# A nanobody against a helical face of a STAS/SEC14 domain protein

The surface covered by this nanobody was a patch of helices on a STAS/SEC14 domain-containing protein from Adhaeribacter, where aromatic and aliphatic side chains lay among polar and charged ones. All structures and binding effects described here were computed, and only experiments could confirm them.

Target sequence: MILHKDRYFEHLYDVKLDLVTVTWPDIENIYLPEIFHSVNVLVENVKNYNIKNILVDARETKLLASYEDADRVVKAFTYGLAQSQLQKLARIESVNYQRESSLKQLTLEMNATFSYKTMFFKDTKSAMDWLQGKETLNSYIYF

Starting nanobody: EVQLVESGGGLVQAGGSLRLSCVASGITIENRAMAWYRQPPGNERDWVATIFDDLTSYADSVKGRFTVSRDNAKNTLYLQMNSLEPEDTATYYCWDFEYSIWGQGTLVTVSS

Predicted complex (target, then binder):
């Protein structure tokens, strides 16, 4: 079921899994005002539908703005979700290792404040297993 | 404590103008992503405009008629509303994306 679609997001809602799936948009400086609003629409749907799980597919995401500006979008998303009933957010990493490493650091700095858990994955299967409470390796980094 | 307080709403004739203010306390609004939303009577809240640094974006229904701006010295966000129509009747809310907070709202009524 599609709850919403715009230039930046399509909210794919699975009622049985209580899961919304989105592809994270390319972050480009001139579109940031629209992206902030589009992210807020996603947060409002998570709140209004009492969604417990989010899968963020970032595999194709291009970062065309500074880390500082992109981080402000991530902060808006995270603080918005902290006001919801969300339990788990799974991110499938982009190919931009340096950006994904910076996001993990930002998540650690923010995580002490929020009741939902965030985890990073290399593939959809591992992300879905974790979201569904199946036995998983909780670390994608091992030894 | 972070607060956003809207003001400047009121009754205005169609074709008229109003300027809404949103005074922030507990945060510095400079460079922040902030927005105006509105809730028409009996309807859901609608996006009006967003400002981030000097970049702005507007809903199609208000483009060319409304302007969002801020005064960093007064820590105040503005919405200049021109060529008002009865369909603009709503409670207008100031929003900060990073704190995810609303103000209390200010009512704008546009009469024919």
């Amino acid at each position: 079921m599609i709850l919403h679609k715009d230039r930046y997001f399509e909210h794919l809602y699975d009622v049985k899994l209580d899961l919304v799936t989105v592809t994270w948009p390319d972050i480009e400086n001139i579109y940031l005002p629209e992206i902030f609003h589009s992210v807020n629409v996603l947060v409002e749907n998570v709140k209004n539908y009492n969604i417990k799980n989010i899968l963020v597919d970032a595999r194709e995401t291009k970062l065309l703005a500074s880390y500082e500006d992109a981080d402000r979008v991530v902060k808006a998303f995270t603080y918005g979700l902290a006001q919801s009933q969300l339990q788990k957010l799974a991110r499938i990493e982009s190919v931009n290792y340096q950006r994904e490493s910076s996001l993990k650091q930002l998540t650690l700095e923010m995580n002490a404040t929020f009741s939902y858990k965030t985890m990073f994955f290399k593939d959809t299967k591992s992300a879905m297993d974790w979201l569904q409470g199946k036995e998983t390796l909780n670390s994608y980094i091992y030894f | 404590e972070v607060q956003l307080v809207e003001s400047g709403g009121g009754l205005v004739q169609a074709g008229g103008s109003l300027r809404l203010s949103c005074v922030a306390s507990g945060i510095t609004i400079e460079n922040r992503a902030m927005a105006w939303y509105r809730q028409p009577p009996g309807n859901e809240r609608d996006w009006v405009a967003t400002i981030f640094d000097d970049l702005t974006s507007y809903a199609d229904s208000v483009k060319g008629r409304f302007t969002v701006s801020r005064d960093n010295a007064k820590n105040t966000l503005y919405l200049q509303m021109n060529s008002l129509e009865p369909e603009d009747t709503a409670t207008y809310y100031c929003w900060d994306f990073e704190y995810s907070i609303w103000g209390q709202g200010t009512l704008v009524t546009v009469s024919s």

Residues were numbered sequentially along each chain, without an antibody numbering scheme. Each trial made one replacement in the parent, meaning the best design up to that point, and was judged against it.

## The patch around target Pro33 and the CDR3 loop

The first trial, Thr50Phe, altered a CDR2 threonine that packed against the target's Pro33. The variant's predicted affinity decreased. It could not be placed reliably on the target, so its contacts were unknown, but a phenyl ring may have been too large for the space beside the proline.

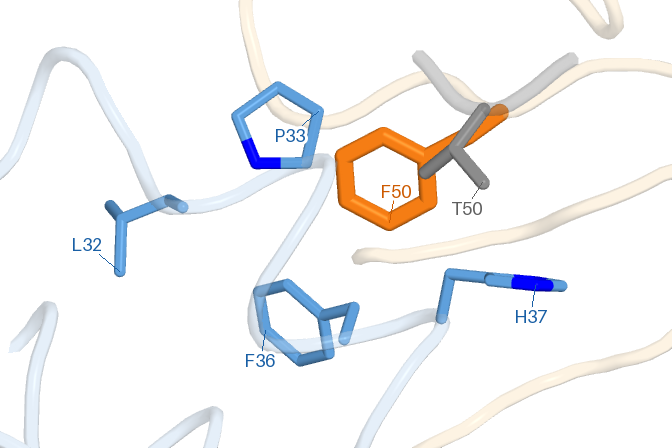
Thr50Phe near target Leu32, Pro33, Phe36 and His37, with the old side chain in gray, the new one in orange and target residues in blue. In every panel, a dashed line is a polar contact in that particular model; the text follows the consensus of the predictions, so the two can differ.

Ser100Arg replaced a CDR3 serine that only grazed the target's Ala76, Tyr79, Gly80 and Gln83. In its presence, modelled binding appeared greatly enhanced, and the variant became the parent. The arginine packed against target Tyr79, Gly80 and Gln83, hydrogen-bonded to Asn40 and Gln83, and formed a salt bridge with Glu44. Its long chain and charged tip probably exploited a surface beyond the serine's reach, outweighing the nearby positive charge of target Lys47.

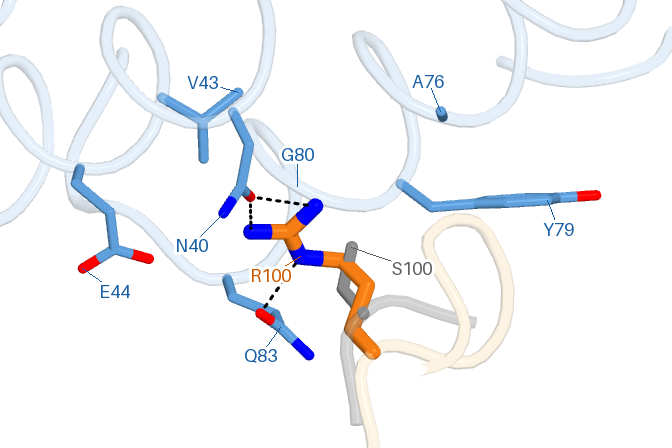
Ser100Arg among target Asn40, Val43, Glu44, Ala76, Tyr79, Gly80 and Gln83.

Phe97Tyr added a hydroxyl to the CDR3 ring that lay against the target's Phe36, His37 and Asn40. Its computed effect on binding was neutral, and the parent was retained. Tyrosine packed against the same residues, and the hydroxyl seemed to fit without finding a partner.

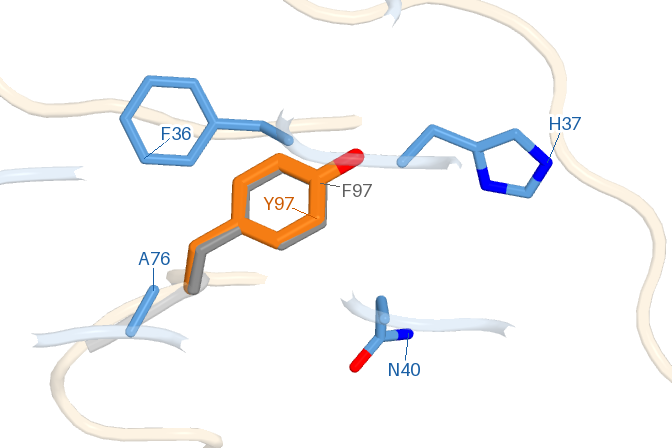
Phe97Tyr beside target Phe36, His37, Asn40 and Ala76.

## CDR1 and CDR2 over target Pro33 and Phe36

Ala33Asn changed a CDR1 alanine whose methyl group rested on the target's Phe36. Predicted affinity fell sharply. The model gave no dependable complex, though a larger, polar amide would plausibly fit poorly where a methyl had met an aromatic ring.

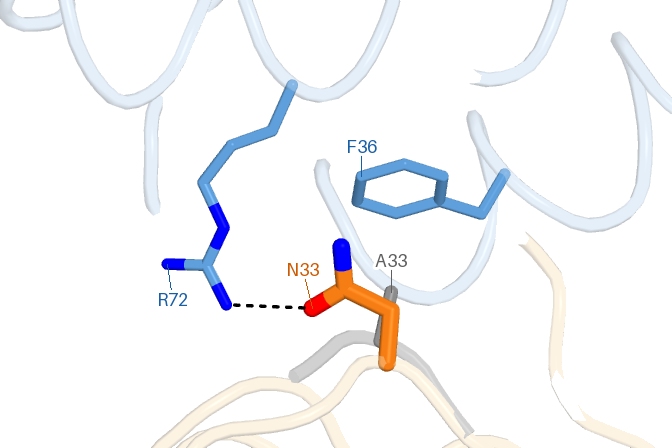
Ala33Asn with target Phe36 and Arg72.

Thr56Asn involved a CDR2 residue that brushed the target's Pro33. Modelled binding appeared unaffected, and threonine stayed. The asparagine made equally little contact, suggesting that neither side chain contributed much.

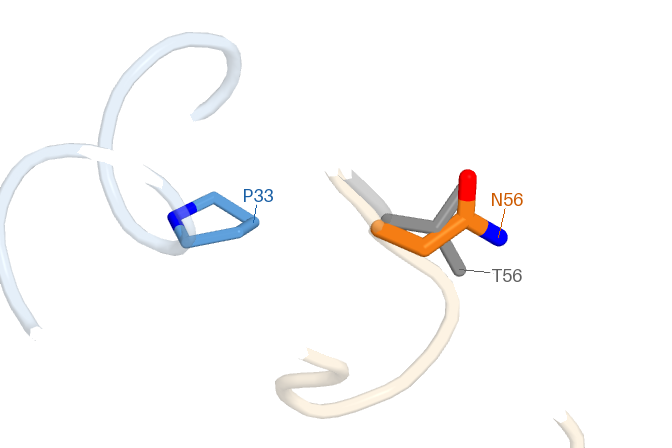
Thr56Asn near target Pro33.

Phe52Gln replaced the CDR2 ring that packed against the target's Leu32, Phe36, Asp69 and Arg72. The computed effect was a large reduction in binding. Glutamine still met Leu32 and Phe36 but no longer reached Asp69 or Arg72. Elsewhere, binder Glu98 lost its salt bridge with target Arg72 and its packing on Ala76, and binder Arg100 stopped packing on Gln83. The broad ring had probably bridged the target's helices and steadied the wider interface.

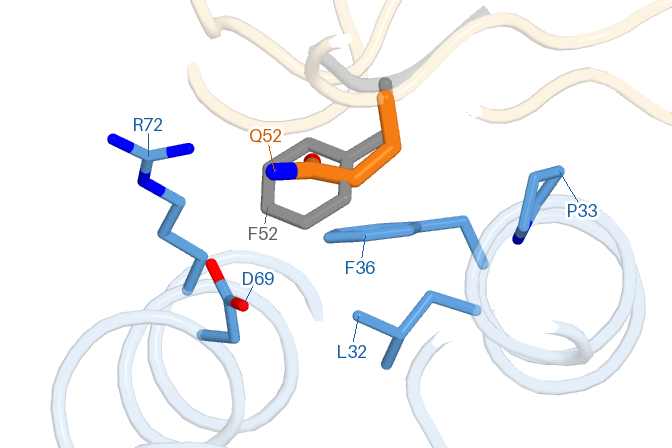
Phe52Gln among target Leu32, Pro33, Phe36, Asp69 and Arg72.

## CDR3 between the target's helices

Arg100Leu exchanged the arginine that linked the target's Asn40, Glu44 and Gln83 for a purely nonpolar residue. The variant's predicted affinity decreased greatly. Leucine packed on target Tyr79 and Gln83, but the hydrogen bonds and salt bridge vanished, as did the contact of binder Glu98 with target Ala76. Nonpolar packing alone was apparently insufficient here, even with the like charge near target Lys47 removed.

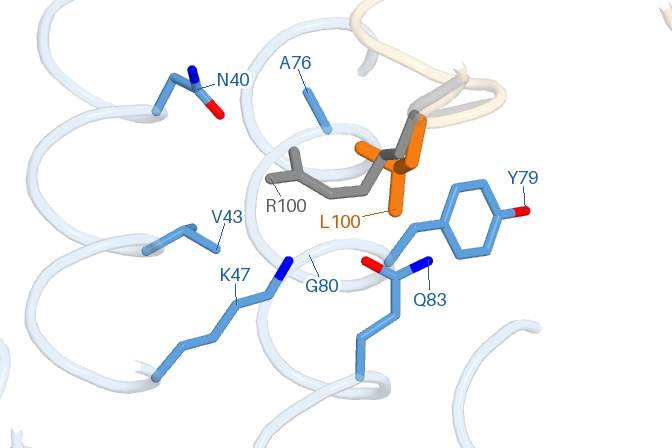
Arg100Leu among target Asn40, Val43, Lys47, Ala76, Tyr79, Gly80 and Gln83.

Phe97Ile put a branched aliphatic side chain in place of the ring on the target's Phe36, His37 and Asn40. Modelled binding appeared severely diminished, and no trustworthy binding arrangement emerged. Since tyrosine had been tolerated, the site seemed to require the reach and flat face of a ring as well as hydrophobicity.

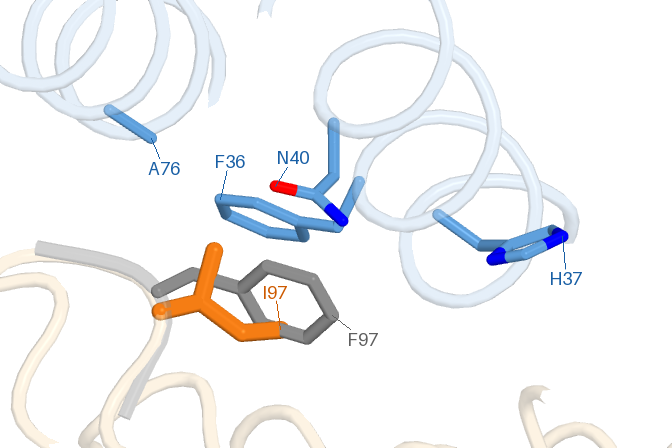
Phe97Ile beside target Phe36, His37, Asn40 and Ala76.

## Target Asp69 and the neighboring helix

Asp53Asn neutralized a CDR2 aspartate. It had formed a salt bridge with the target's Arg72 in the starting model, but in the current parent its only notable interaction was with the like-charged target Asp69. The computed effect on binding was a large improvement, and this variant became the parent. Asparagine hydrogen-bonded to Asp69. The likely explanation was that an amide of nearly the same shape had turned a repulsion into an attraction.

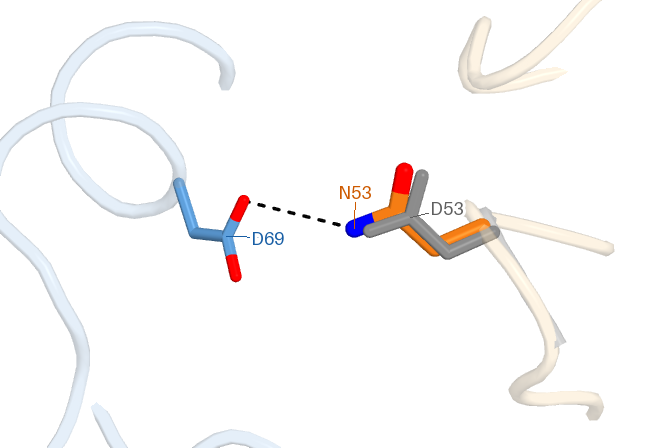
Asp53Asn next to target Asp69.

Phe97Tyr was then tried in the new parent, where the phenylalanine still contacted the target's Phe36, His37 and Asn40. Predicted affinity was maintained, and phenylalanine was kept. Tyrosine again reproduced the packing, so the rings appeared interchangeable in both backgrounds.

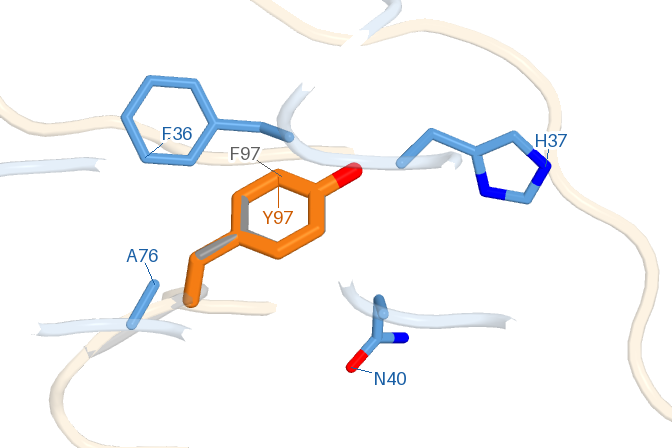
Phe97Tyr in the Asn53 parent, with target Phe36, His37, Asn40 and Ala76.

Leu55Tyr enlarged a CDR2 residue lying against the target's Asn29 and Pro33. Modelled binding appeared essentially unchanged, and the replacement was not adopted. Tyrosine preserved those contacts and also reached target Ile30. The position evidently had room for a ring, but the added contact brought no clear benefit.

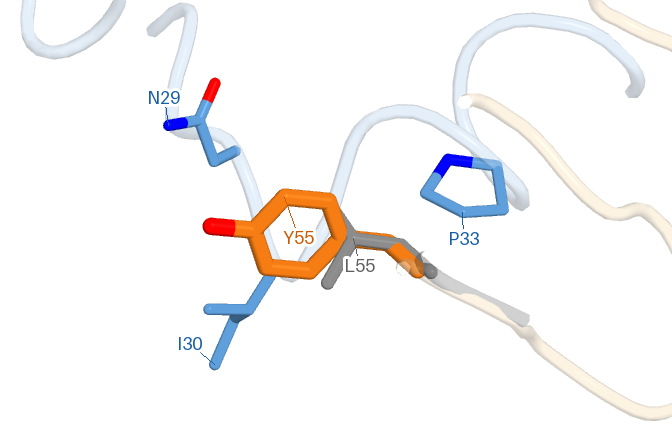
Leu55Tyr beside target Asn29, Ile30 and Pro33.

Asn53Gly removed the side chain that hydrogen-bonded to the target's Asp69. Against the parent, the computed effect was a steep reduction in binding, and the variant's position on the target was uncertain. Glycine is also uncharged, so the absence of a negative charge was evidently not enough. The hydrogen bond may have mattered in itself, or glycine may have loosened the loop.

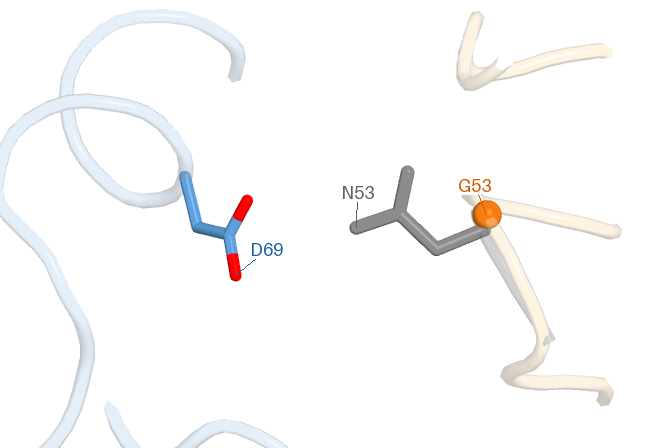
Asn53Gly next to target Asp69.

## Around target Asn40

Trp95Gln replaced a tryptophan at the base of CDR3 that made only slight contact with the target's Asn40 in this parent. Predicted affinity dropped greatly. Glutamine touched Asn40 just as lightly, and the losses lay elsewhere. Binder Asn31 lost its backbone hydrogen bond to target Arg72, while the framework residues Tyr37 and Trp47 stopped packing on target His37 and Glu34, respectively. The tryptophan may therefore have supported the shape of the nanobody's binding face.

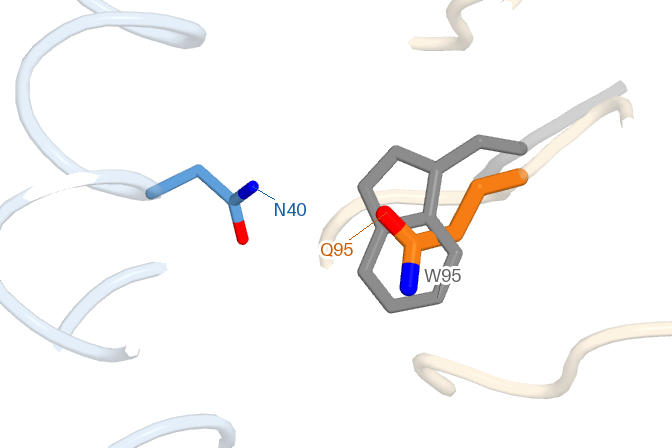
Trp95Gln near target Asn40.

Phe97Asn placed a small amide where the ring met the target's Phe36, His37 and Asn40. In its presence, modelled binding appeared much diminished, and no reliable complex was obtained. Together with the isoleucine and tyrosine results, this suggested a need for an aromatic side chain.

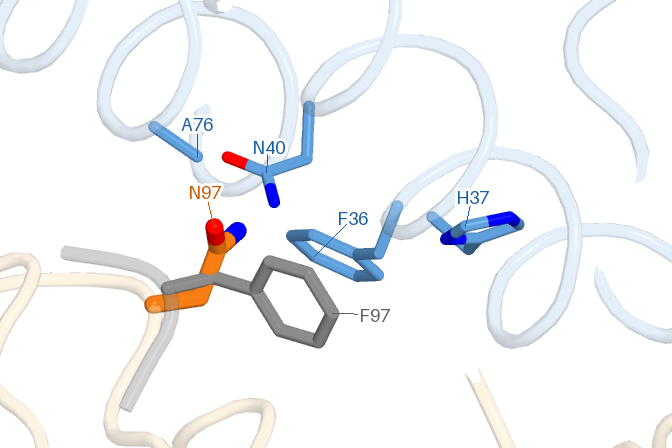
Phe97Asn laid onto the parent's pose, with target Phe36, His37, Asn40 and Ala76.

## The CDR2 and CDR3 flanks

Ser57Gly removed a CDR2 side chain that packed against the target's Pro33 and Glu34. The computed effect on binding was an improvement, and the glycine was carried into a new parent. It made only glancing contact with Pro33, so the contacts did not explain the gain. Relief of crowding or a more favorable backbone conformation was possible.

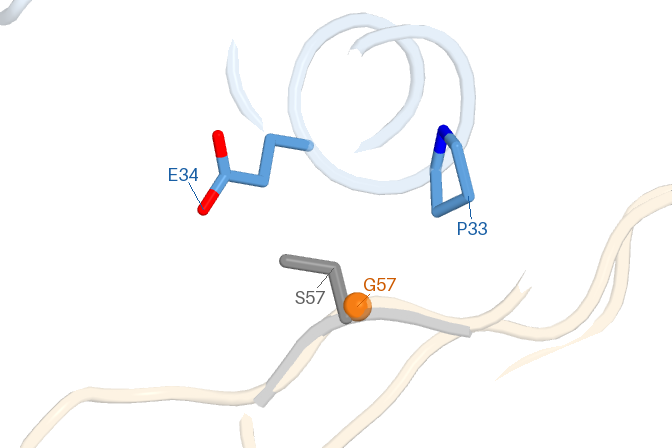
Ser57Gly beside target Pro33 and Glu34.

Arg100Tyr replaced the arginine that paired with the target's Glu44 and hydrogen-bonded to Asn40 and Gln83. The variant's predicted affinity decreased. Tyrosine packed against target Val43, Tyr79, Gly80 and Gln83 and hydrogen-bonded to Glu44, but gave up the salt bridge and the original hydrogen bonds. Binder Glu98 also lost its packing on target Ala76 and Tyr79. The penalty was milder than leucine's had been in an earlier parent, consistent with a long side chain and polar tip doing part of arginine's work.

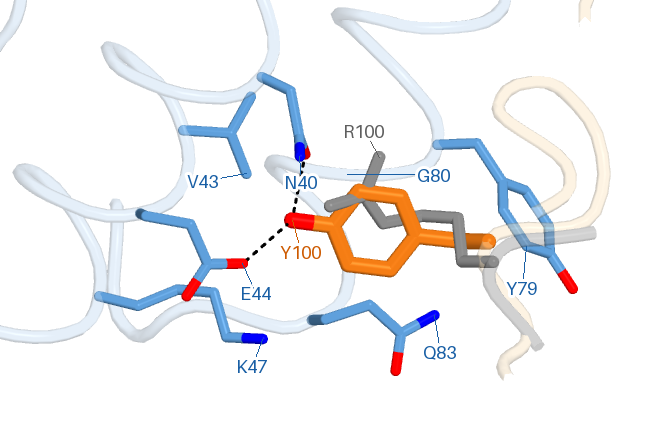
Arg100Tyr among target Asn40, Val43, Glu44, Lys47, Tyr79, Gly80 and Gln83.

Phe52Tyr added a hydroxyl to the ring that contacted the target's Leu32, Phe36, Asp69 and Arg72. Modelled binding appeared unaffected, and the parent stood. Tyrosine preserved the packing and hydrogen-bonded to Asp69, while binder Asn53 lost its own bond to that residue. The gain and loss may simply have cancelled.

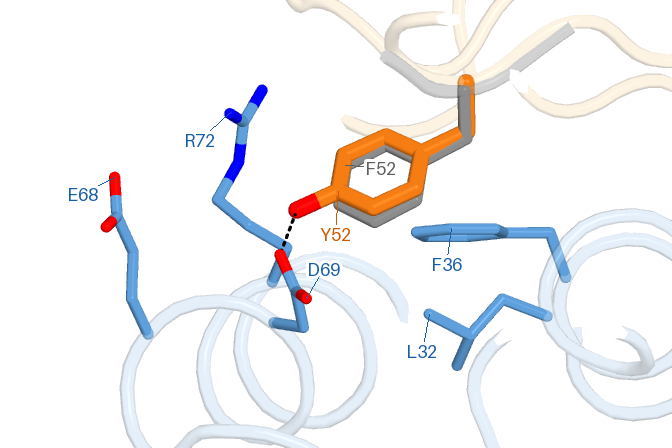
Phe52Tyr among target Leu32, Phe36, Glu68, Asp69 and Arg72.

## What the target wanted from a binder

The best design combined Ser100Arg, Asp53Asn and Ser57Gly. It was predicted to bind far better than the starting nanobody, and its interface was modelled with confidence.

Final nanobody: EVQLVESGGGLVQAGGSLRLSCVASGITIENRAMAWYRQPPGNERDWVATIFNDLTGYADSVKGRFTVSRDNAKNTLYLQMNSLEPEDTATYYCWDFEYRIWGQGTLVTVSS

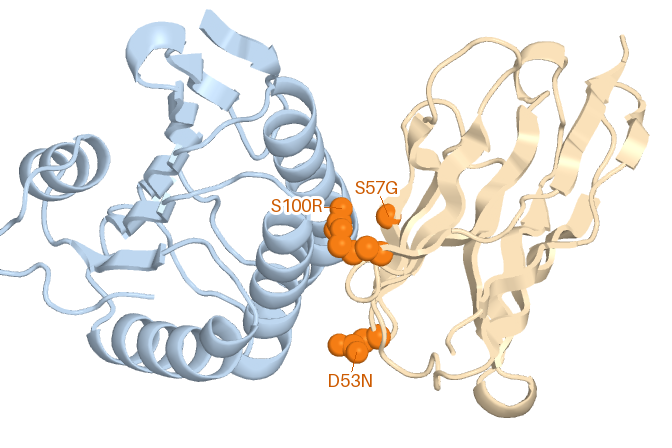
The final complex, with the target in pale blue, the binder in pale orange and the side chains that differ from the start as orange spheres.

The predictions favored aromatic rings at binder positions 52 and 97, both against the target's Phe36, with phenylalanine and tyrosine serving about equally. Around this core, they favored matched polar groups: arginine at binder position 100 reaching target Asn40, Glu44 and Gln83, and asparagine at position 53 facing target Asp69. Binder Glu98 paired with target Arg72, and binder Tyr37 hydrogen-bonded to target His37 and Asn40, although neither was tested by replacement.

Small residues were preferred at binder positions 33, 50 and 57, namely alanine, threonine and glycine, and tryptophan was preferred at 95 despite its modest direct contact. Positions 55 and 56 accepted the replacements tried without benefit. The predictions argued against losing the rings at 52, 95 or 97, adding bulk at 33 or 50, placing aspartate or glycine at 53, and using a short or purely nonpolar side chain at 100.